The target was a ubiquitin-like domain-containing protein from a Gemmatimonadaceae bacterium.

Target sequence: MPPFVTQLRTPAEAISLAPDGAQAITIRVQMLEAWDAVKVIAEPGTIVARVKAAALAVLAPDIPQPADVVTKLGGFEIRDESKSLAAAGVKDGSTLLLHVRRRQPLK

Starting nanobody, numbered sequentially along the chain: QVQLQESGGGLVQAGGSLRLSCAASGRDSNLLAMGWFRQAPGKEREFVTAILGANVTLNYADSVKGRFTISRDNAKNTAYLQMNSLKPEDTAVYYCAGTRLSFSMSPSSYKYWGQGTQVTVSS

Predicted complex (target, then binder):
């Protein structure tokens, strides 16, 4: 009789963008609108945009305008998401916060 | 319960192109990620590429980067592998793989597997 494997955890407990054996960091990516978070494992040279896209695919797969999602580290927006995690100051154990940018009226 | 069916394999000359398809069907067939692995005779199964959600392409094996492209049509529950500039070294059985729970480049992260489709690239 084959063993039954029961998956009792929510989807995407961890997303690994790194090859097996690569030197990688673990980042917690939290999204305000989803009230949830996911772990992303990535090499320090991975660009922020890729980590953001992977997390959004799990946390908000149906988001209508992903370009409106801002990424924050320590309360400050990472404005150039083409930077590597290392260049953006993201370290092992860091939390990235995703949230939808609210547009202010002109006045 | 999820069934994966590959198609599009065959014999092609070096420099040619093939497009593989993998249709997911059955109960709970909305997969978090779908990917492709390949196994050449006498070698270990190797990761080729995978796609998370509808459009996040995470990695390509170095040996195929720039030549292969993965895509996915979530409405059809189907992933595609466009293989261009094929080389004899690409000869292998190509397996579609899928997961609902976690994502990585390791075969152990994928619960669902197709039966494989043969790709043979002649000199």
């Amino acid at each position: 009789m084959p063993p039954f494997v029961t998956q009792l955890r929510t989807p995407a407990e961890a997303i690994s963008l790194a090859p097996d054996g690569a030197q990688a960091i673990t980042i917690r990516v939290q999204m305000l609108e989803a009230w949830d978070a996911v772990k992303v494992i990535a090499e320090p040279g991975t660009i922020v945009a890729r980590v953001k896209a992977a997390a959004l695919a799990v946390l908000a797969p149906d988001i209508p305008q992903p370009a409106d999602v801002v990424t924050k580290l320590g309360g400050f927006e990472i404005r150039d998401e083409s930077k590597s995690l290392a260049a953006a100051g993201v370290k092992d154990g860091s939390t990235l916060l995703l949230h939808v940018r609210r547009r202010q009226p002109l006045k | 319960q999820v069934q994966l069916q590959e198609s599009g394999g065959g014999l092609v000359q070096a420099g040619g192109s093939l497009r593989l398809s993998c249709a997911a069907s059955g109960r709970d067939s909305n997969l978090l990620a779908m990917g492709w692995f390949r196994q050449a005779p006498g070698k270990e199964r190797e990761f080729v590429t995978a796609i998370l959600g509808a459009n996040v392409t995470l990695n390509y094996a170095d040996s195929v980067k720039g030549r292969f492209t993965i895509s996915r049509d979530n409405a059809k529950n189907t992933a595609y592998l466009q293989m261009n500039s094929l080389k004899p070294e690409d000869t292998a059985v190509y397996y579609c793989a899928g997961t609902r729970l976690s994502f990585s480049m390791s075969p152990s992260s994928y619960k669902y597997w197709g039966q494989g489709t043969q790709v043979t690239v002649s000199s």

All structures and binding outcomes were predicted by a model, and none was measured experimentally.

## Design 1

The model suggested that L32E with S104F left affinity lower than before. In the parent (the best design so far), L32 in CDR1 grazed target A12 and V58, and S104 in CDR3 grazed target S16. The variant could not be placed reliably, so the effects of the added charge and the aromatic ring remained unresolved.

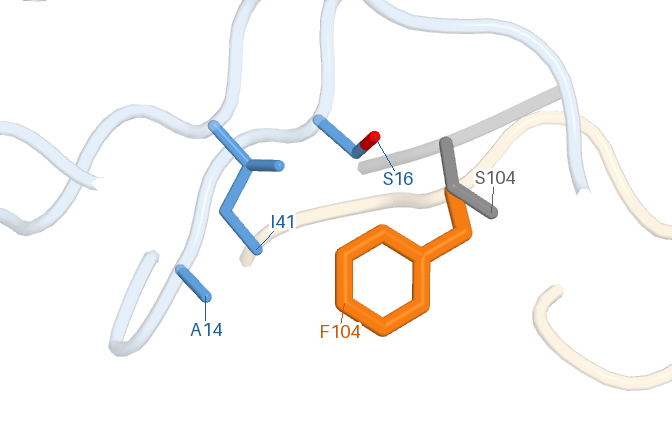
S104F overlaid on the parent's pose near target A14, S16 and I41, with the old side chain gray, the new one orange and target residues blue. These views use one predicted model apiece and draw its polar contacts as dashes; the text counts only contacts that most of the models share.

## Design 2

Per the model, binding moved downward after G53V and L58N, both in CDR2. G53 had lightly touched target A57, while L58 had packed against target L17 and made a backbone hydrogen bond to target R50. No dependable pose emerged. Valine may have restricted the loop, or asparagine may have weakened the nonpolar packing.

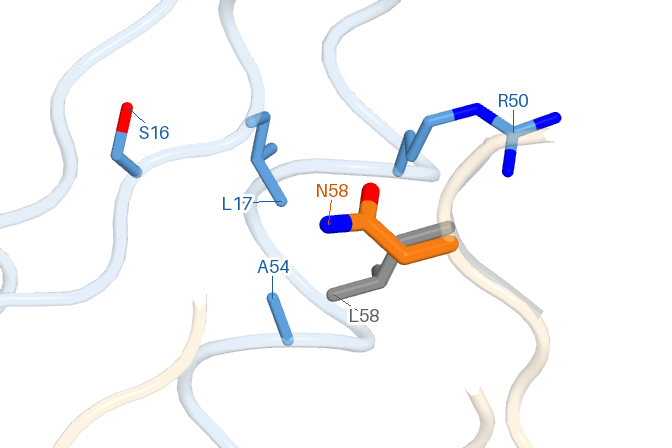
L58N overlaid on the parent's pose near target S16, L17, R50 and A54.

## Design 3

Together, N59V, S104Y and S106A decreased predicted affinity. N59 in CDR2 had hydrogen-bonded to the backbone of target L17, and the two CDR3 serines had brushed target S16 and D20, respectively. A valine side chain cannot make that bond, but with three edits and an uncertain pose, the cause was unclear.

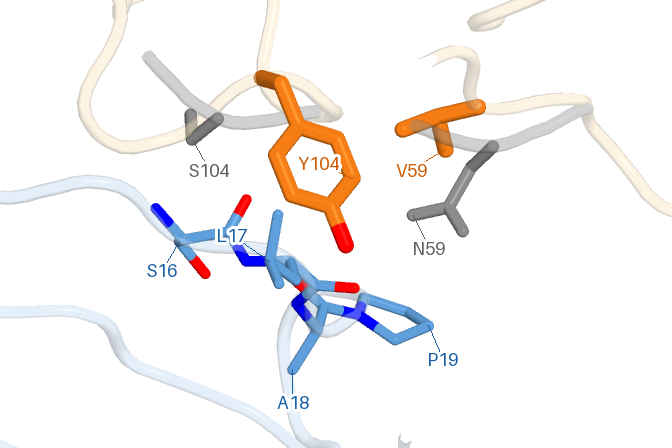
S104Y and N59V overlaid on the parent's pose near target S16, L17, A18 and P19.

## Design 4

Predicted binding under L52N, V56I and S104F was impaired. In CDR2, L52 had rested against target I15, A54 and A57, a nonpolar patch spanning a strand and a helix, and V56 against target A53. The complex was not confidently modelled. Polar asparagine plausibly suited that patch poorly, although either accompanying edit could have contributed.

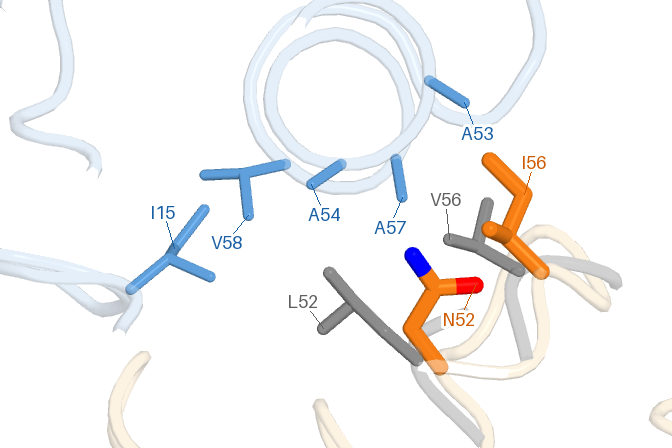
L52N and V56I overlaid on the parent's pose near target I15, A53, A54, A57 and V58.

## Design 5

For the S104Y and M105L variant, modelled binding deteriorated. M105 in CDR3 had packed against target loop residues A18 and P19, where branched leucine might fit less readily, but the variant's own contacts were uncertain. Every design with an aromatic residue at binder position 104 had now fared worse, though none tested it alone.

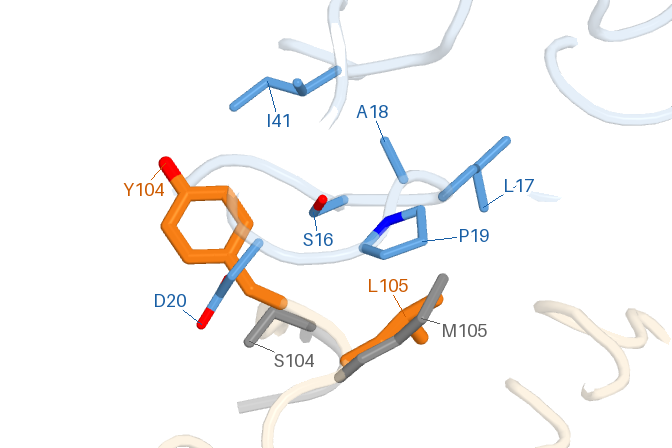
M105L and S104Y near target S16, L17, A18, P19, D20 and I41.

## Design 6

Carrying L32I and L52M, the nanobody was predicted to be a weaker binder than the parent, and it lacked a reliable pose. Both edits preserved hydrophobicity, suggesting that shape mattered, either at the light contact of L32 or where L52 met target I15, A54 and A57.

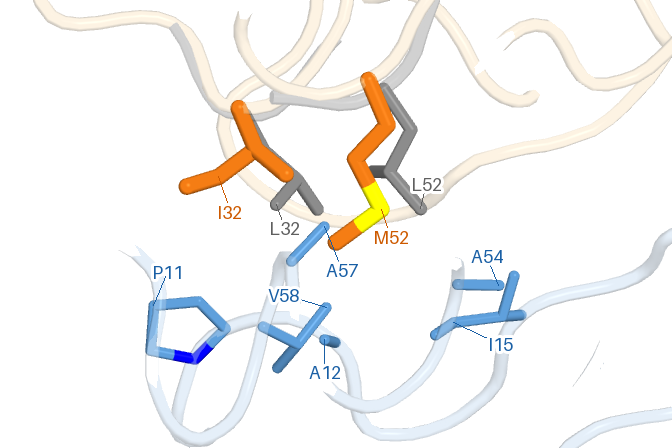
L52M and L32I overlaid on the parent's pose near target P11, A12, I15, A54, A57 and V58.

## Design 7

The model suggested that A54L with L101K left affinity higher than before. Binder position 54, in CDR2, made no consistent target contact with either side chain. In CDR3, L101 had skimmed target Q7 and T10 through E13, whereas K101 skimmed only E13. A positive charge near that glutamate may have helped, but these sparse contacts did not explain the gain. Both edits were carried forward.

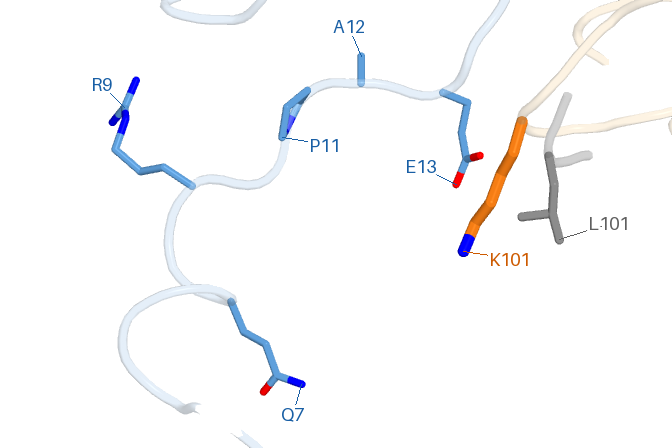
L101K near target Q7, R9, P11, A12 and E13.

## Design 8

Per the model, binding after L52K moved sharply downward, leaving no credible pose. This lone edit replaced the leucine on target I15, A54 and A57 with a charged residue. Lysine is costly to shield from water, and these nonpolar side chains offered no compensating charge.

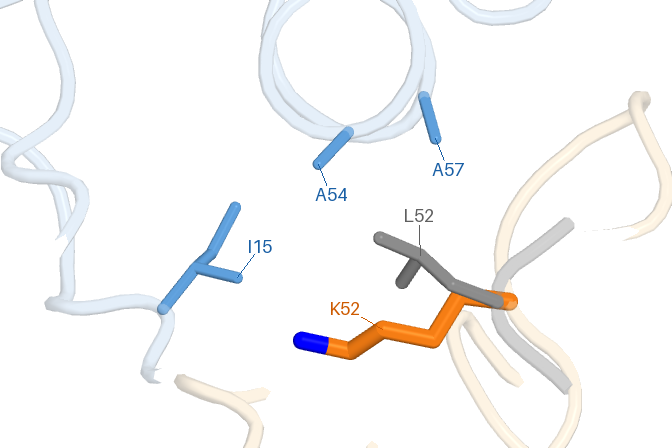
L52K overlaid on the parent's pose near target I15, A54 and A57.

## Design 9

Together, L32K, S102E and S106R greatly increased predicted affinity. L32 had packed on target V58, whereas K32 formed a salt bridge with target E13 and a hydrogen bond to the V58 backbone. S106 had only brushed target D20, whereas R106 packed against it and formed a second salt bridge. Position 102 in CDR3 stayed peripheral, going from light contact with target E13 and A14 to A14 alone.

Elsewhere, L52 gained packing on target V58 and V56 on target A57, and K101 made a backbone-to-backbone hydrogen bond with target A14. The packing of L58 and the hydrogen bond of N59, both to target L17, were lost. Charge pairing was a plausible source of the gain, although no edit was isolated. All three were carried forward.

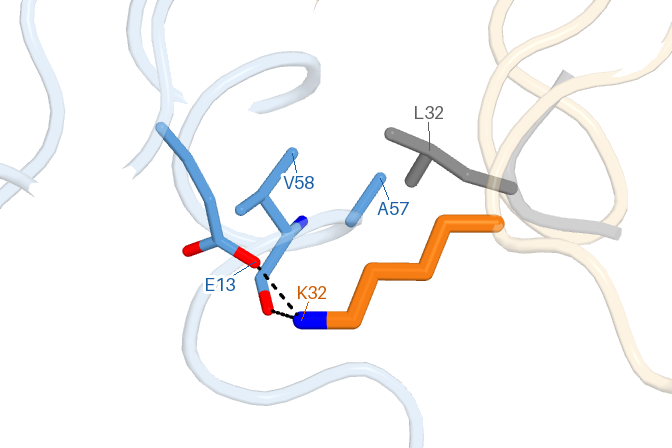
L32K near target E13, A57 and V58.

## Design 10

Predicted binding under L52F was severely impaired. The parent's leucine had nestled against target I15, A54, A57 and V58, and the variant had no trustworthy pose. Because phenylalanine is also nonpolar, hydrophobicity alone appeared insufficient for this patch.

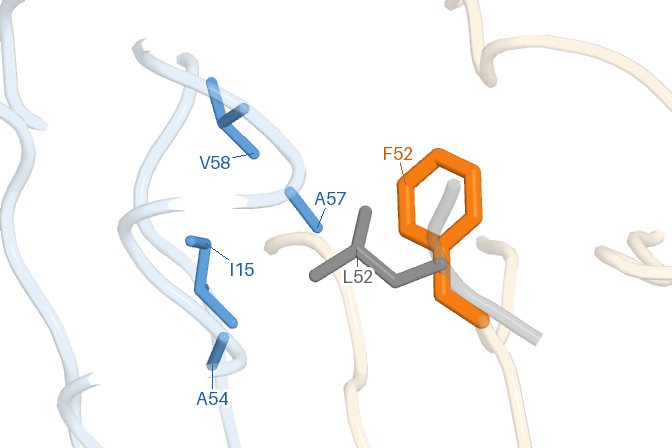
L52F near target I15, A54, A57 and V58.

## Design 11

For the N59R and R106T variant, modelled binding deteriorated markedly, and the pose was unresolved. N59 had lain at the fringe of target L17 and R50, where arginine might meet repulsion from R50. Threonine at 106 could not reproduce the salt bridge to target D20. Either change could have been responsible.

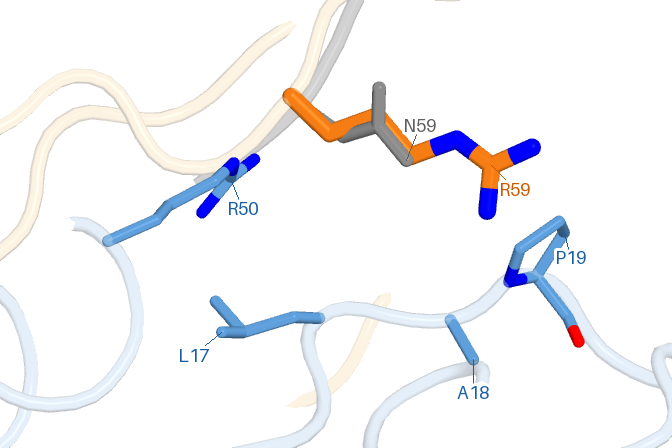
N59R overlaid on the parent's pose near target L17, A18, P19 and R50.

## Design 12

Carrying M105W and R106N, the nanobody was predicted to be a much weaker binder than the parent. M105 had lain along target L17, A18 and P19, and R106 had paired with target D20. No reliable complex was obtained. Tryptophan may have fitted that loop poorly, and the charge facing D20 was again removed.

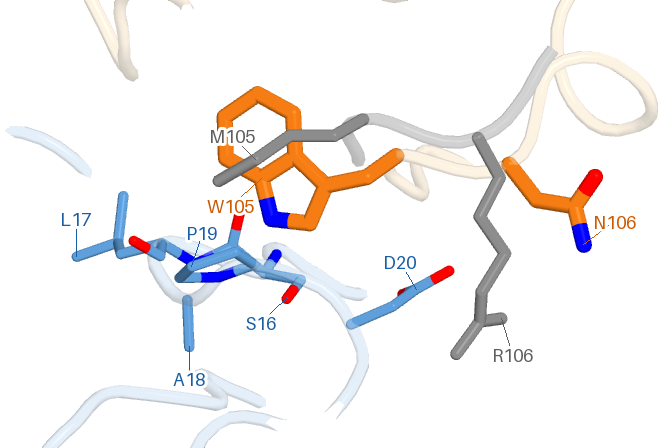
M105W and R106N overlaid on the parent's pose near target S16, L17, A18, P19 and D20.

## Design 13

The model suggested that K32I, T57R and L58T left affinity far lower than before, with no well-defined pose. Isoleucine could supply neither the salt bridge from K32 to target E13 nor its hydrogen bond to target V58. T57 and L58 in CDR2 had made backbone hydrogen bonds to target R50. Such bonds can survive substitution, but the new side chains may have shifted the loop or, for arginine, repelled R50.

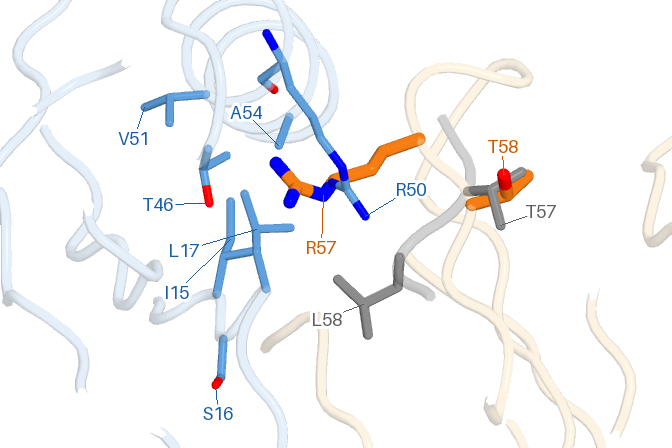
T57R and L58T overlaid on the parent's pose near target I15, S16, L17, T46, R50, V51 and A54.

## Design 14

Per the model, binding after T57A and K101W moved steeply downward. Both parent residues had bound through backbone hydrogen bonds, T57 to target R50 and K101 to target A14, so their contacts did not readily explain the loss. The variant's placement was uncertain, and altered loop conformation or the lost lysine charge remained possibilities.

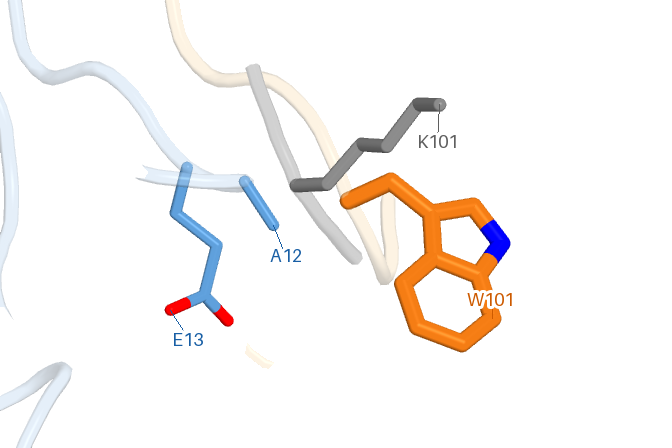
K101W overlaid on the parent's pose near target A12 and E13.

## Design 15

The single CDR3 edit F103M increased predicted affinity. F103 had packed on target E13, I15 and V58 and made backbone-to-backbone hydrogen bonds with target strand residues A14 and S16. M103 kept all of these except the E13 packing. Elsewhere, L52 lost its packing on target A57 and V58, and T57 its bond to target R50. The gain therefore did not reflect added contacts; flexible methionine may have fitted more comfortably beside the paired backbones. The edit was carried forward.

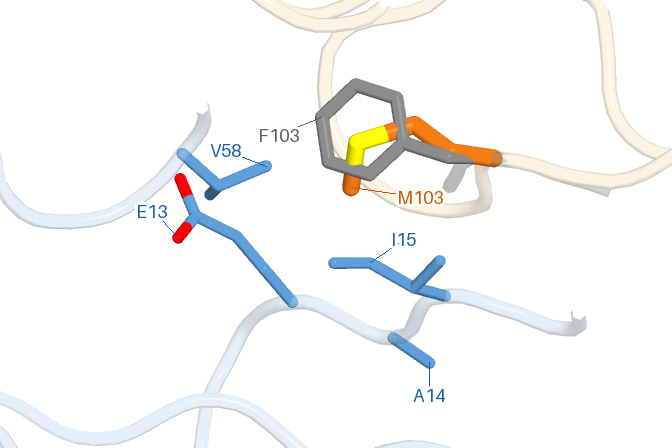
F103M near target E13, A14, I15 and V58.

## Design 16

Predicted binding under L52M was strongly impaired. L52 had packed on target I15 and A54, and the variant could not be positioned with confidence. With lysine, phenylalanine and methionine each unfavorable alone, the site appeared to prefer leucine's compact, branched, nonpolar shape.

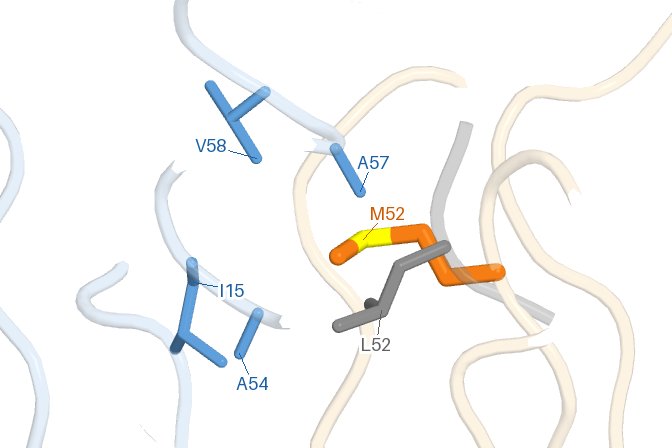
L52M near target I15, A54, A57 and V58.

## Final design and target preferences

Design 15 was the best overall, with a confidently modelled interface and far better predicted binding than the starting nanobody. It carried L32K, A54L, L101K, S102E, F103M and S106R.

Final sequence: QVQLQESGGGLVQAGGSLRLSCAASGRDSNLKAMGWFRQAPGKEREFVTAILGLNVTLNYADSVKGRFTISRDNAKNTAYLQMNSLKPEDTAVYYCAGTRKEMSMRPSSYKYWGQGTQVTVSS

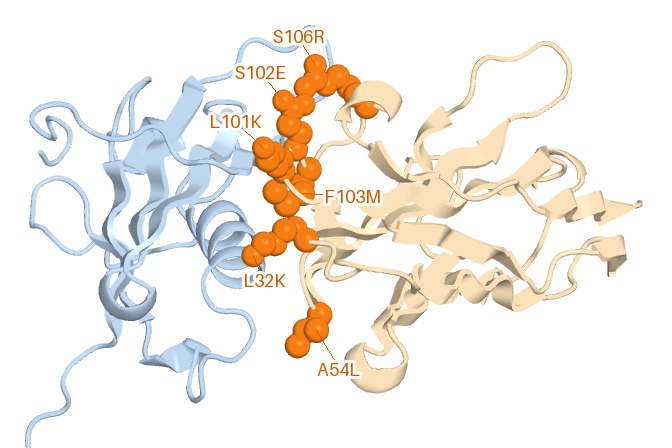
The whole final complex, with the target pale blue, the binder pale orange and side chains differing from the start as orange spheres.

The predictions favored a nonpolar center held alongside the target's strand. Binder L52 covered target I15 and A54, and M103, preferred over phenylalanine, covered target I15 and V58. Small nonpolar V56 rested on target helix residues A53 and A57, and M105 on target A18. Backbone hydrogen bonds linked binder K101 to target A14, M103 to target A14 and S16, and L58 to target R50. Around this center, the predictions favored long, positive side chains, with K32 facing target E13 and R106 facing target D20.

The clearest change to avoid was replacing binder L52, even with another hydrophobic residue. Predictions were also poorer for designs that removed the positive charge at binder position 32, 101 or 106, placed aromatics at 104 or 105, or altered 57 through 59, although those edits were only tested in combination.